A nanobody against an Enterococcus RelE/StbE family toxin

The surface we are looking at is mostly helical, with one strand residue at its edge, and it mixes hydrophobic side chains with lysines, acids and a glutamine. It belongs to a RelE/StbE family addiction module toxin from Enterococcus, and the binder covering it is a nanobody of 119 residues.

Here is the target, possibly one domain of the full protein: MLNYRTTKRFDKDVKKLIKQGKPLEKLQTAMDLLINEEELGQEYKLHPLEPKNQIPKRWDMHIGGQSSDWVVIFYYEFEKNTIIFERTGSHSELFK

And here is the starting nanobody: EVQLVESGGGLVQPGRSLTLSCAASGFNFDYKFGGWYRQAPGKQRELVAAIFFDITVYADSVKGRFTISRDNAKNSIYLQMNSLRPEDTALYYCARFGEDGGGLPIIVWGQGTQVTVSS

The two are predicted to dock like this:
């Protein structure tokens, strides 16, 4: 089980999603899997975020199923055994 | 096994305050979503306030008057309701996220506590 934190950007993203009526339960399920270091199903499409040389390295996880562009962006601080949630929302909007 | 127990509702005059409590058993709030929803007669259930990690969100109609909080030592969430108005009259529900028998995420509700604001 990892320690966890969220960024101010992530917090703003979550507030937006709640006001939009997005199914926040899907977000919590995905975050629980990551925090508890549980096996991720293939539907999450976990992959490194481009550019690959970022410090710290960012990860992109898709939530909401196969046709969804809803993603969670996160990174690790390994020295503190911590996962940090950085962004969440529509992939197309986050990366404009 | 999992239970949410709301308390603190009642009949109050406009302008007064109430504090709602929701104690959980079989489930720990921790960083997880905890929400207060309300349903007035003939209306759909609506979100009033939510807490998730350290994030708090409020419906526009209650912002500045209501405050959600969490006490993990008591495994509880609270709704402080100040400056109550007749339009706040509703059945108030505590909510958390859970899973159905197939592992699908769902919203789990308490039984509700009635708040009535009337002269």
């Amino acid at each position: 089980m990892l320690n966890y934190r969220t960024t101010k950007r992530f917090d703003k993203d979550v507030k937006k999603l709640i006001k939009q009526g997005k199914p926040l339960e899907k977000l919590q399920t995905a975050m629980d899997l990551l925090i508890n270091e549980e096996e991720l199903g293939q539907e999450y499409k976990l992959h490194p975020l481009e550019p690959k040389n970022q410090i710290p390295k960012r990860w992109d996880m898709h939530i909401g199923g196969q046709s969804s562009d809803w993603v969670v962006i996160f990174y690790y601080e390994f020295e503190k055994n911590t996962i940090i949630f950085e962004r969440t929302g529509s992939h197309s909007e986050l990366f404009k | 096994e999992v239970q949410l127990v709301e308390s603190g509702g009642g009949l109050v005059q406009p302008g007064r305050s109430l504090t709602l409590s929701c104690a959980a058993s079989g489930f720990n709030f921790d960083y997880k979503f905890g929400g207060w929803y309300r349903q007035a007669p003939g209306k759909q259930r609506e979100l009033v306030a939510a807490i998730f990690f350290d994030i708090t969100v409020y419906a526009d109609s209650v912002k500045g008057r209501f405050t959600i909080s969490r006490d993990n030592a008591k495994n509880s969430i609270y709704l402080q309701m100040n400056s109550l108005r007749p339009e706040d009259t509703a059945l108030y529900y505590c909510a958390r996220f859970g899973e159905d028998g197939g592992g699908l995420p769902i919203i789990v509700w308490g039984q509700g506590t009635q708040v009535t604001v009337s002269s």

Numbering runs sequentially along each chain, without an antibody scheme. Nothing here is measured in a lab: structures and outcomes alike are computed. Each mutant is built on the best design so far, the current lead, and compared with it.

We begin with Y to D at position 31, in CDR1, and F to Y at position 97, in CDR3. Once both are introduced, the predicted interaction stays about the same. Position 31 gives up its contacts with the target's D32 and I35, including a hydrogen bond to D32, while ring 97 keeps target L24 and E25 and trades Q28 for P23. We keep the starting design.

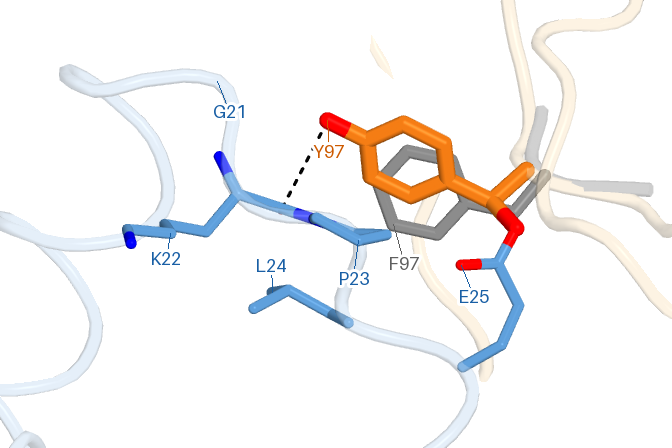
F to Y at position 97 near target residues G21 to E25, with the old binder laid onto the new pose, the old side chain gray, the new one orange and the target blue. The close-ups each come from a single predicted structure, whose polar contacts are dashed; the text goes by what most predictions agree on, which may be fewer bonds.

Following T to I at position 56, in CDR2, the nanobody is expected to bind more tightly. Either side chain only grazes target K15, and the binder's P105 gains contact with target K26. Those contacts don't really explain the gain, but this becomes the current lead.

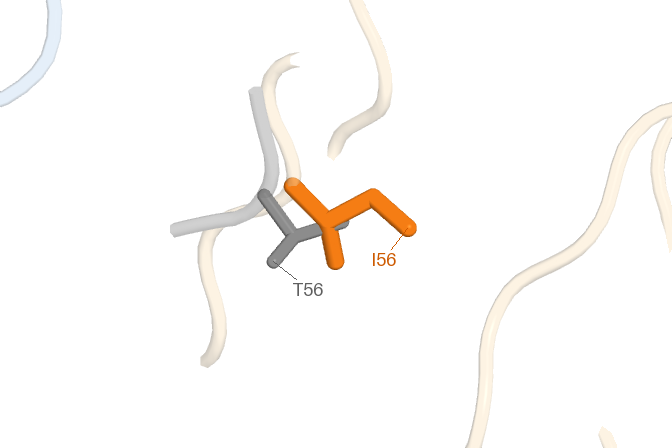
T to I at position 56, with no target residue near enough to draw.

For F to L at position 52, in CDR2, the prediction comes back worse. The phenylalanine lies against the target's V14, L24, Q28 and M31, whereas leucine just brushes Q28. Leucine is hydrophobic too, but apparently too small to span this patch.

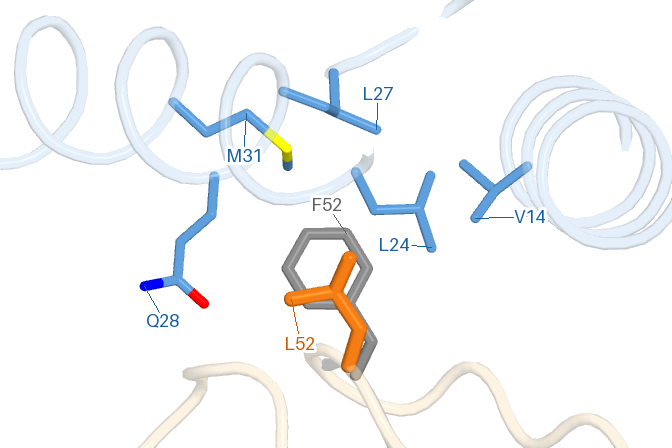
F to L at position 52, with target V14, L24, L27, Q28 and M31.

With Y to G at position 31, the modelled hold tightens. The tyrosine's contacts with target Y4, D32 and I35 disappear. Elsewhere, among other shifts, the binder's D30 gains a hydrogen bond to target Q28, though it also nears the like-charged target D32, and framework L47 meets target I18. Glycine may let the loop settle differently. We carry it forward.

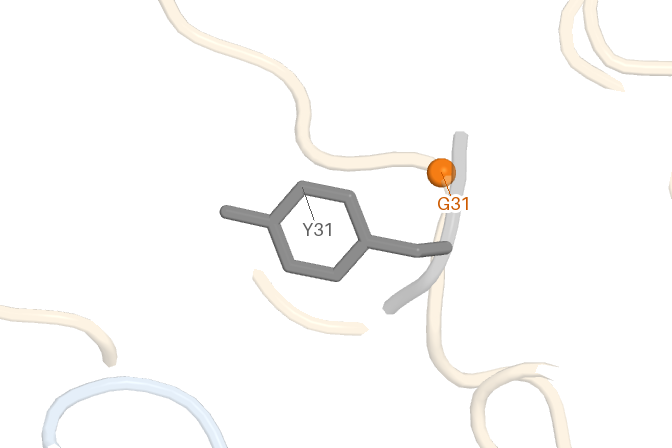
Y to G at position 31, with the old binder laid onto the new pose and no target residue in drawing range.

Once we introduce I to W at position 55 and Y to I at position 58, both in CDR2, the predicted interaction weakens sharply. The binder's I55 nestles against target F10, D11, V14 and K15. Tryptophan loses K15, although it reaches T6 and hydrogen-bonds to D11, and position 58 loses a faint contact with target K19. The indole may be too bulky, but either substitution could be responsible.

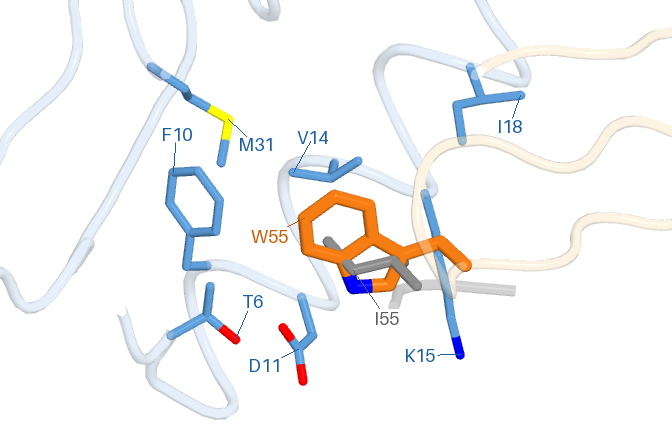
I to W at position 55, among target residues including T6, F10, D11, V14 and K15.

Following D to F at position 54, in CDR2, we expect much weaker binding. The aspartate hydrogen-bonds to Y4 on the target's strand. Phenylalanine rests against that tyrosine but cannot make the same bond, which suggests that the polar partnership matters.

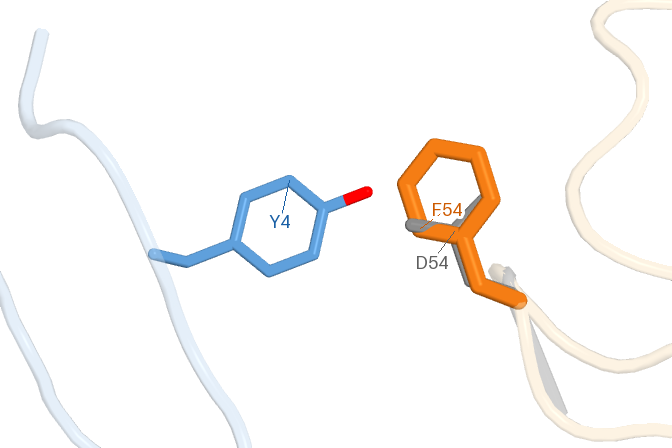
D to F at position 54, beside target Y4.

Now take D to S at position 30 with F to Y at position 33, both in CDR1: the computed result is worse. Serine keeps the hydrogen bond to target Q28 and removes the like charge near target D32, and ring 33 still meets target L24. The contacts offer no clear reason.

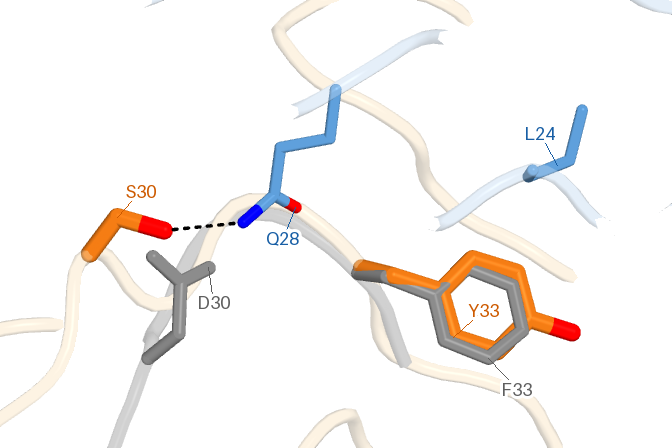
F to Y at position 33 and D to S at position 30, with target L24 and Q28.

With V to Y at position 57, in CDR2, the predicted hold is essentially unchanged. Both residues cover target K15, I18 and K19, although the binder's L47 loses touch with the latter two. There seems to be room for a ring but no net benefit, so valine stays.

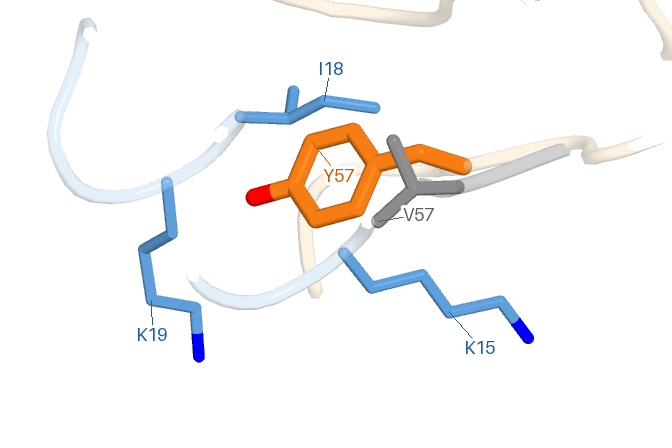
V to Y at position 57, with target K15, I18 and K19.

Once F to A at position 53 goes into CDR2, the modelled interaction weakens greatly. The ring bridges the target's Y4, Q28 and M31, while alanine makes no lasting contact, and the binder's D30 loses its bond to target Q28. A methyl group presumably leaves this surface uncovered.

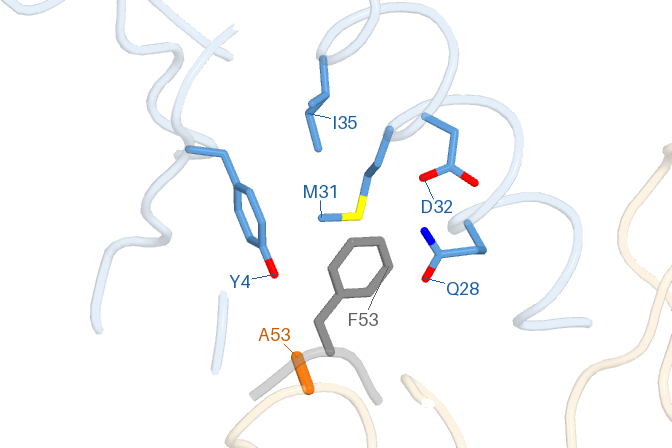
F to A at position 53, with target Y4, Q28, M31, D32 and I35.

Following D to G at position 30 and K to R at position 32, in CDR1, binding is predicted to be tighter. Arginine keeps the lysine's contact with target Q28 and its salt bridge to target D32. Glycine gives up a hydrogen bond to Q28, but the backbone of the binder's F29 now supplies one. Removing an acid near the target's D32 may help, though we cannot divide the credit. Both substitutions join the current lead.

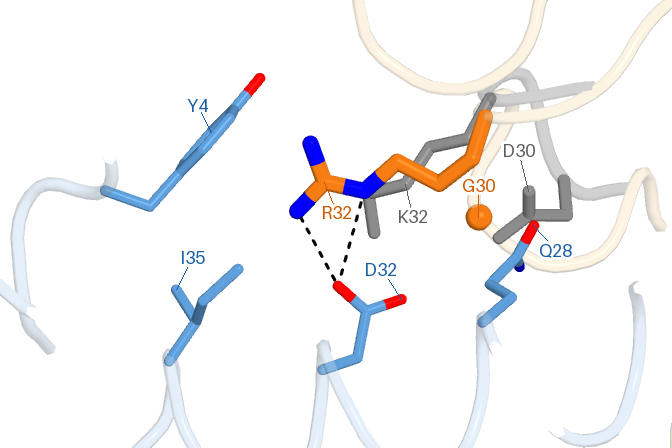
K to R at position 32 and D to G at position 30, with target Y4, Q28, D32 and I35.

For F to P at position 29, in CDR1, plus P to L at position 105, in CDR3, the prediction is roughly a tie. Position 29 loses its backbone bond to target Q28, position 105 moves from target E25 to Q28, and the binder's F53 picks up target I35. Gains and losses may cancel, and neither substitution is kept.

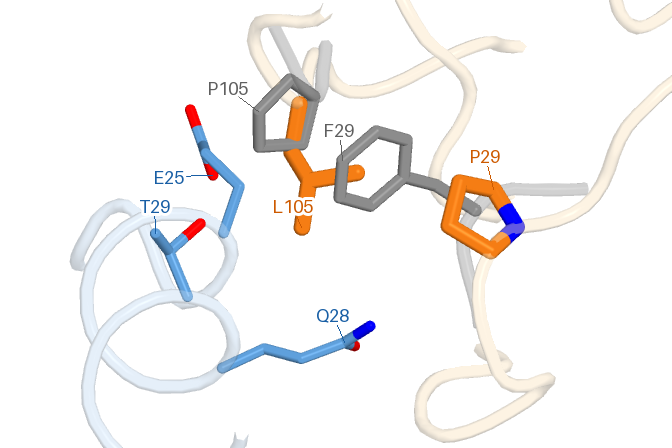
P to L at position 105 and F to P at position 29, with target E25, Q28 and T29.

With F to Y at position 33, this time alone, the computed hold loosens. Phenylalanine sits against target L24, while tyrosine only skims Q28. The earlier mutant with this tyrosine keeps the L24 contact and also falls behind, so perhaps the hydroxyl itself is unwelcome in these nonpolar surroundings.

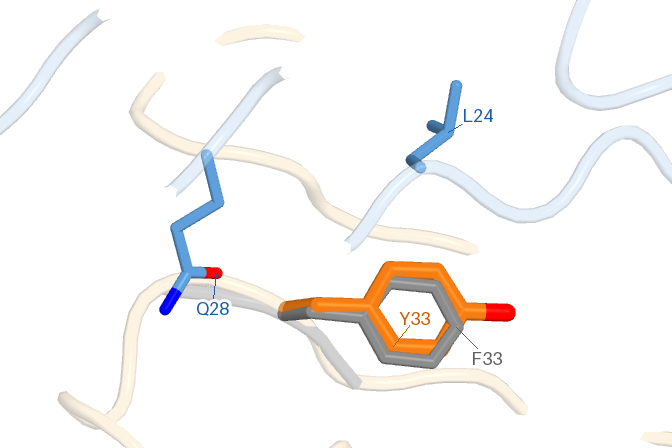
F to Y at position 33, with target L24 and Q28.

Once F to L at position 97 is introduced, the predicted interaction weakens. Leucine still meets the target's E25 and Q28 but no longer L24, and the binder's F29 loses its backbone bond. The ring's longer reach probably matters.

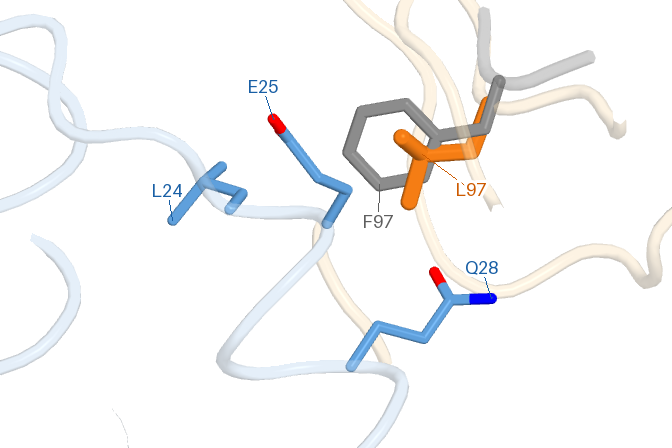
F to L at position 97, with target L24, E25 and Q28.

Following E to R at position 99, in CDR3, the nanobody is expected to bind about as tightly as the current lead. Glutamate has no stable partner, whereas arginine reaches target T29 and forms a salt bridge with E38. Other contacts reshuffle, with the binder's F33 leaving target L24 and its L47 leaving target I18, which may offset the new bridge. Glutamate stays.

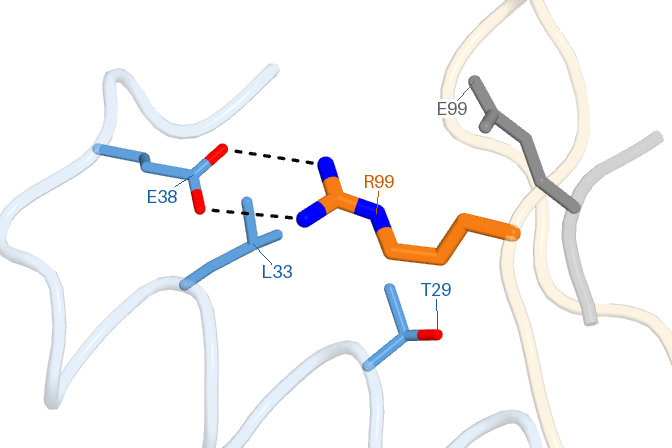
E to R at position 99, with target T29, L33 and E38 and the old binder laid onto the new pose.

For D to M at position 54, the computed verdict is worse. The hydrogen bond to target Y4 gives way to a glancing contact. Both a flexible and an aromatic nonpolar side chain have now fallen short here, which again points to that bond.

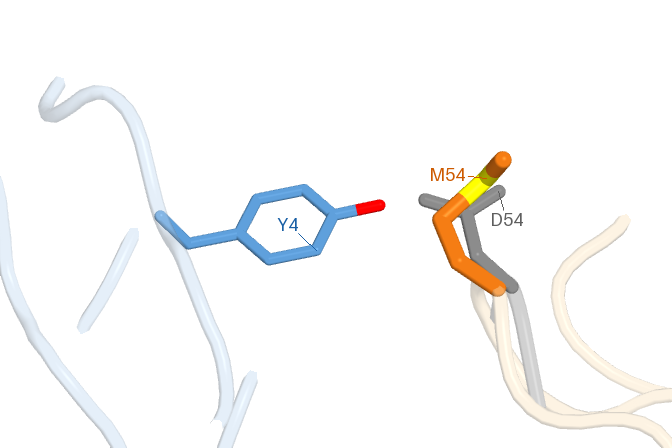
D to M at position 54, beside target Y4.

With R to S at position 32, the modelled hold loosens. Serine loses the salt bridge to target D32 and scarcely reaches Q28, and the backbone bond from the binder's F29 goes too. Length and positive charge both plausibly count.

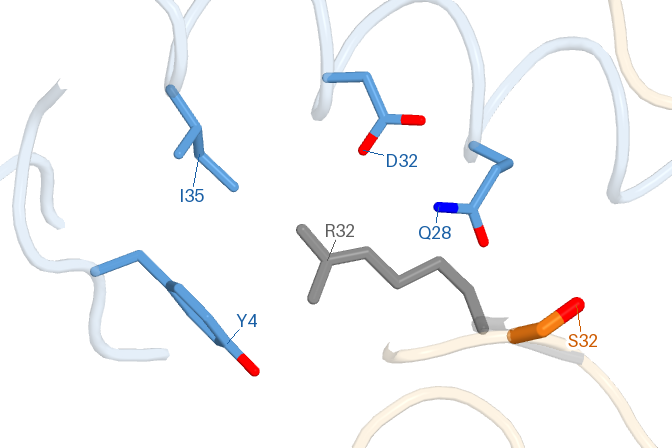
R to S at position 32, with target Y4, Q28, D32 and I35.

Once we make F to I at position 53, the predicted interaction weakens dramatically. Firm contact with target Y4, Q28 and M31 becomes a light touch on Y4, T6 and M31. Some contacts form elsewhere, but the binder's L47 leaves target I18 and K19. Taken with the alanine result, this suggests a need for a broad, flat ring.

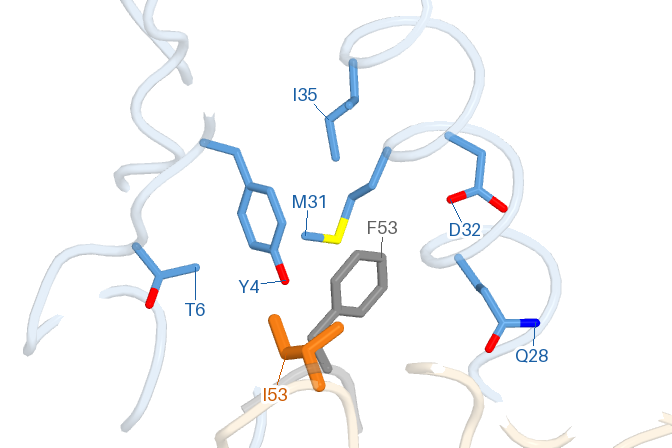
F to I at position 53, among target residues including Y4, T6, Q28 and M31.

Following F to V at position 52 and F to N at position 97, the nanobody is predicted to bind far less tightly. It can no longer be placed reliably on the target, so we have no new contacts to read. Both rings had met target L24 and Q28, and losing them together probably strips away much of the hydrophobic core of the interface.

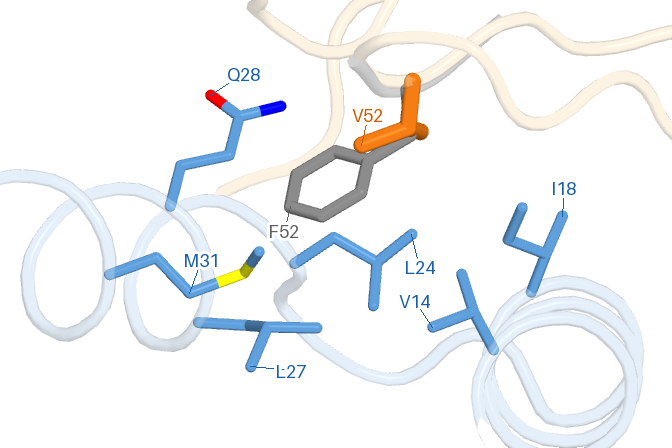
F to V at position 52, with target V14, I18, L24, L27, Q28 and M31.

The best design overall therefore carries D to G at position 30, Y to G at position 31, K to R at position 32 and T to I at position 56. It is predicted to be far better than the start, and its interface is modelled with confidence.

Here is its sequence: EVQLVESGGGLVQPGRSLTLSCAASGFNFGGRFGGWYRQAPGKQRELVAAIFFDIIVYADSVKGRFTISRDNAKNSIYLQMNSLRPEDTALYYCARFGEDGGGLPIIVWGQGTQVTVSS

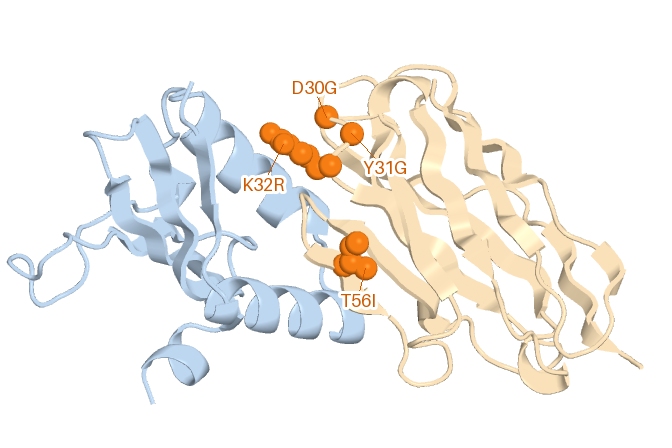
The whole final complex, with the target pale blue, the binder pale orange and the side chains that differ from the start as orange spheres.

So what does this target want from a binder? The predictions favor a core of phenylalanines: F52 across the target's V14, L24, L27, Q28 and M31, F53 against its Y4, Q28 and M31, and F33 and F97 at its L24. Around that core they favor a hydrogen-bonding aspartate at position 54 for target Y4, and a long, positive side chain at position 32 for target D32. The favored design also has glycines at positions 30 and 31 and, for unclear reasons, isoleucine at 56. Its aliphatic L47, I55 and V57 cover the target's helix from F10 to K19, with tyrosine tolerated at 57.

The predictions argue against shrinking the rings at 52, 53 or 97, adding a hydroxyl at 33, making 54 nonpolar, cutting 32 back to serine, or pairing tryptophan at 55 with isoleucine at 58. And as arginine at 99 shows, an extra salt bridge need not improve predicted binding.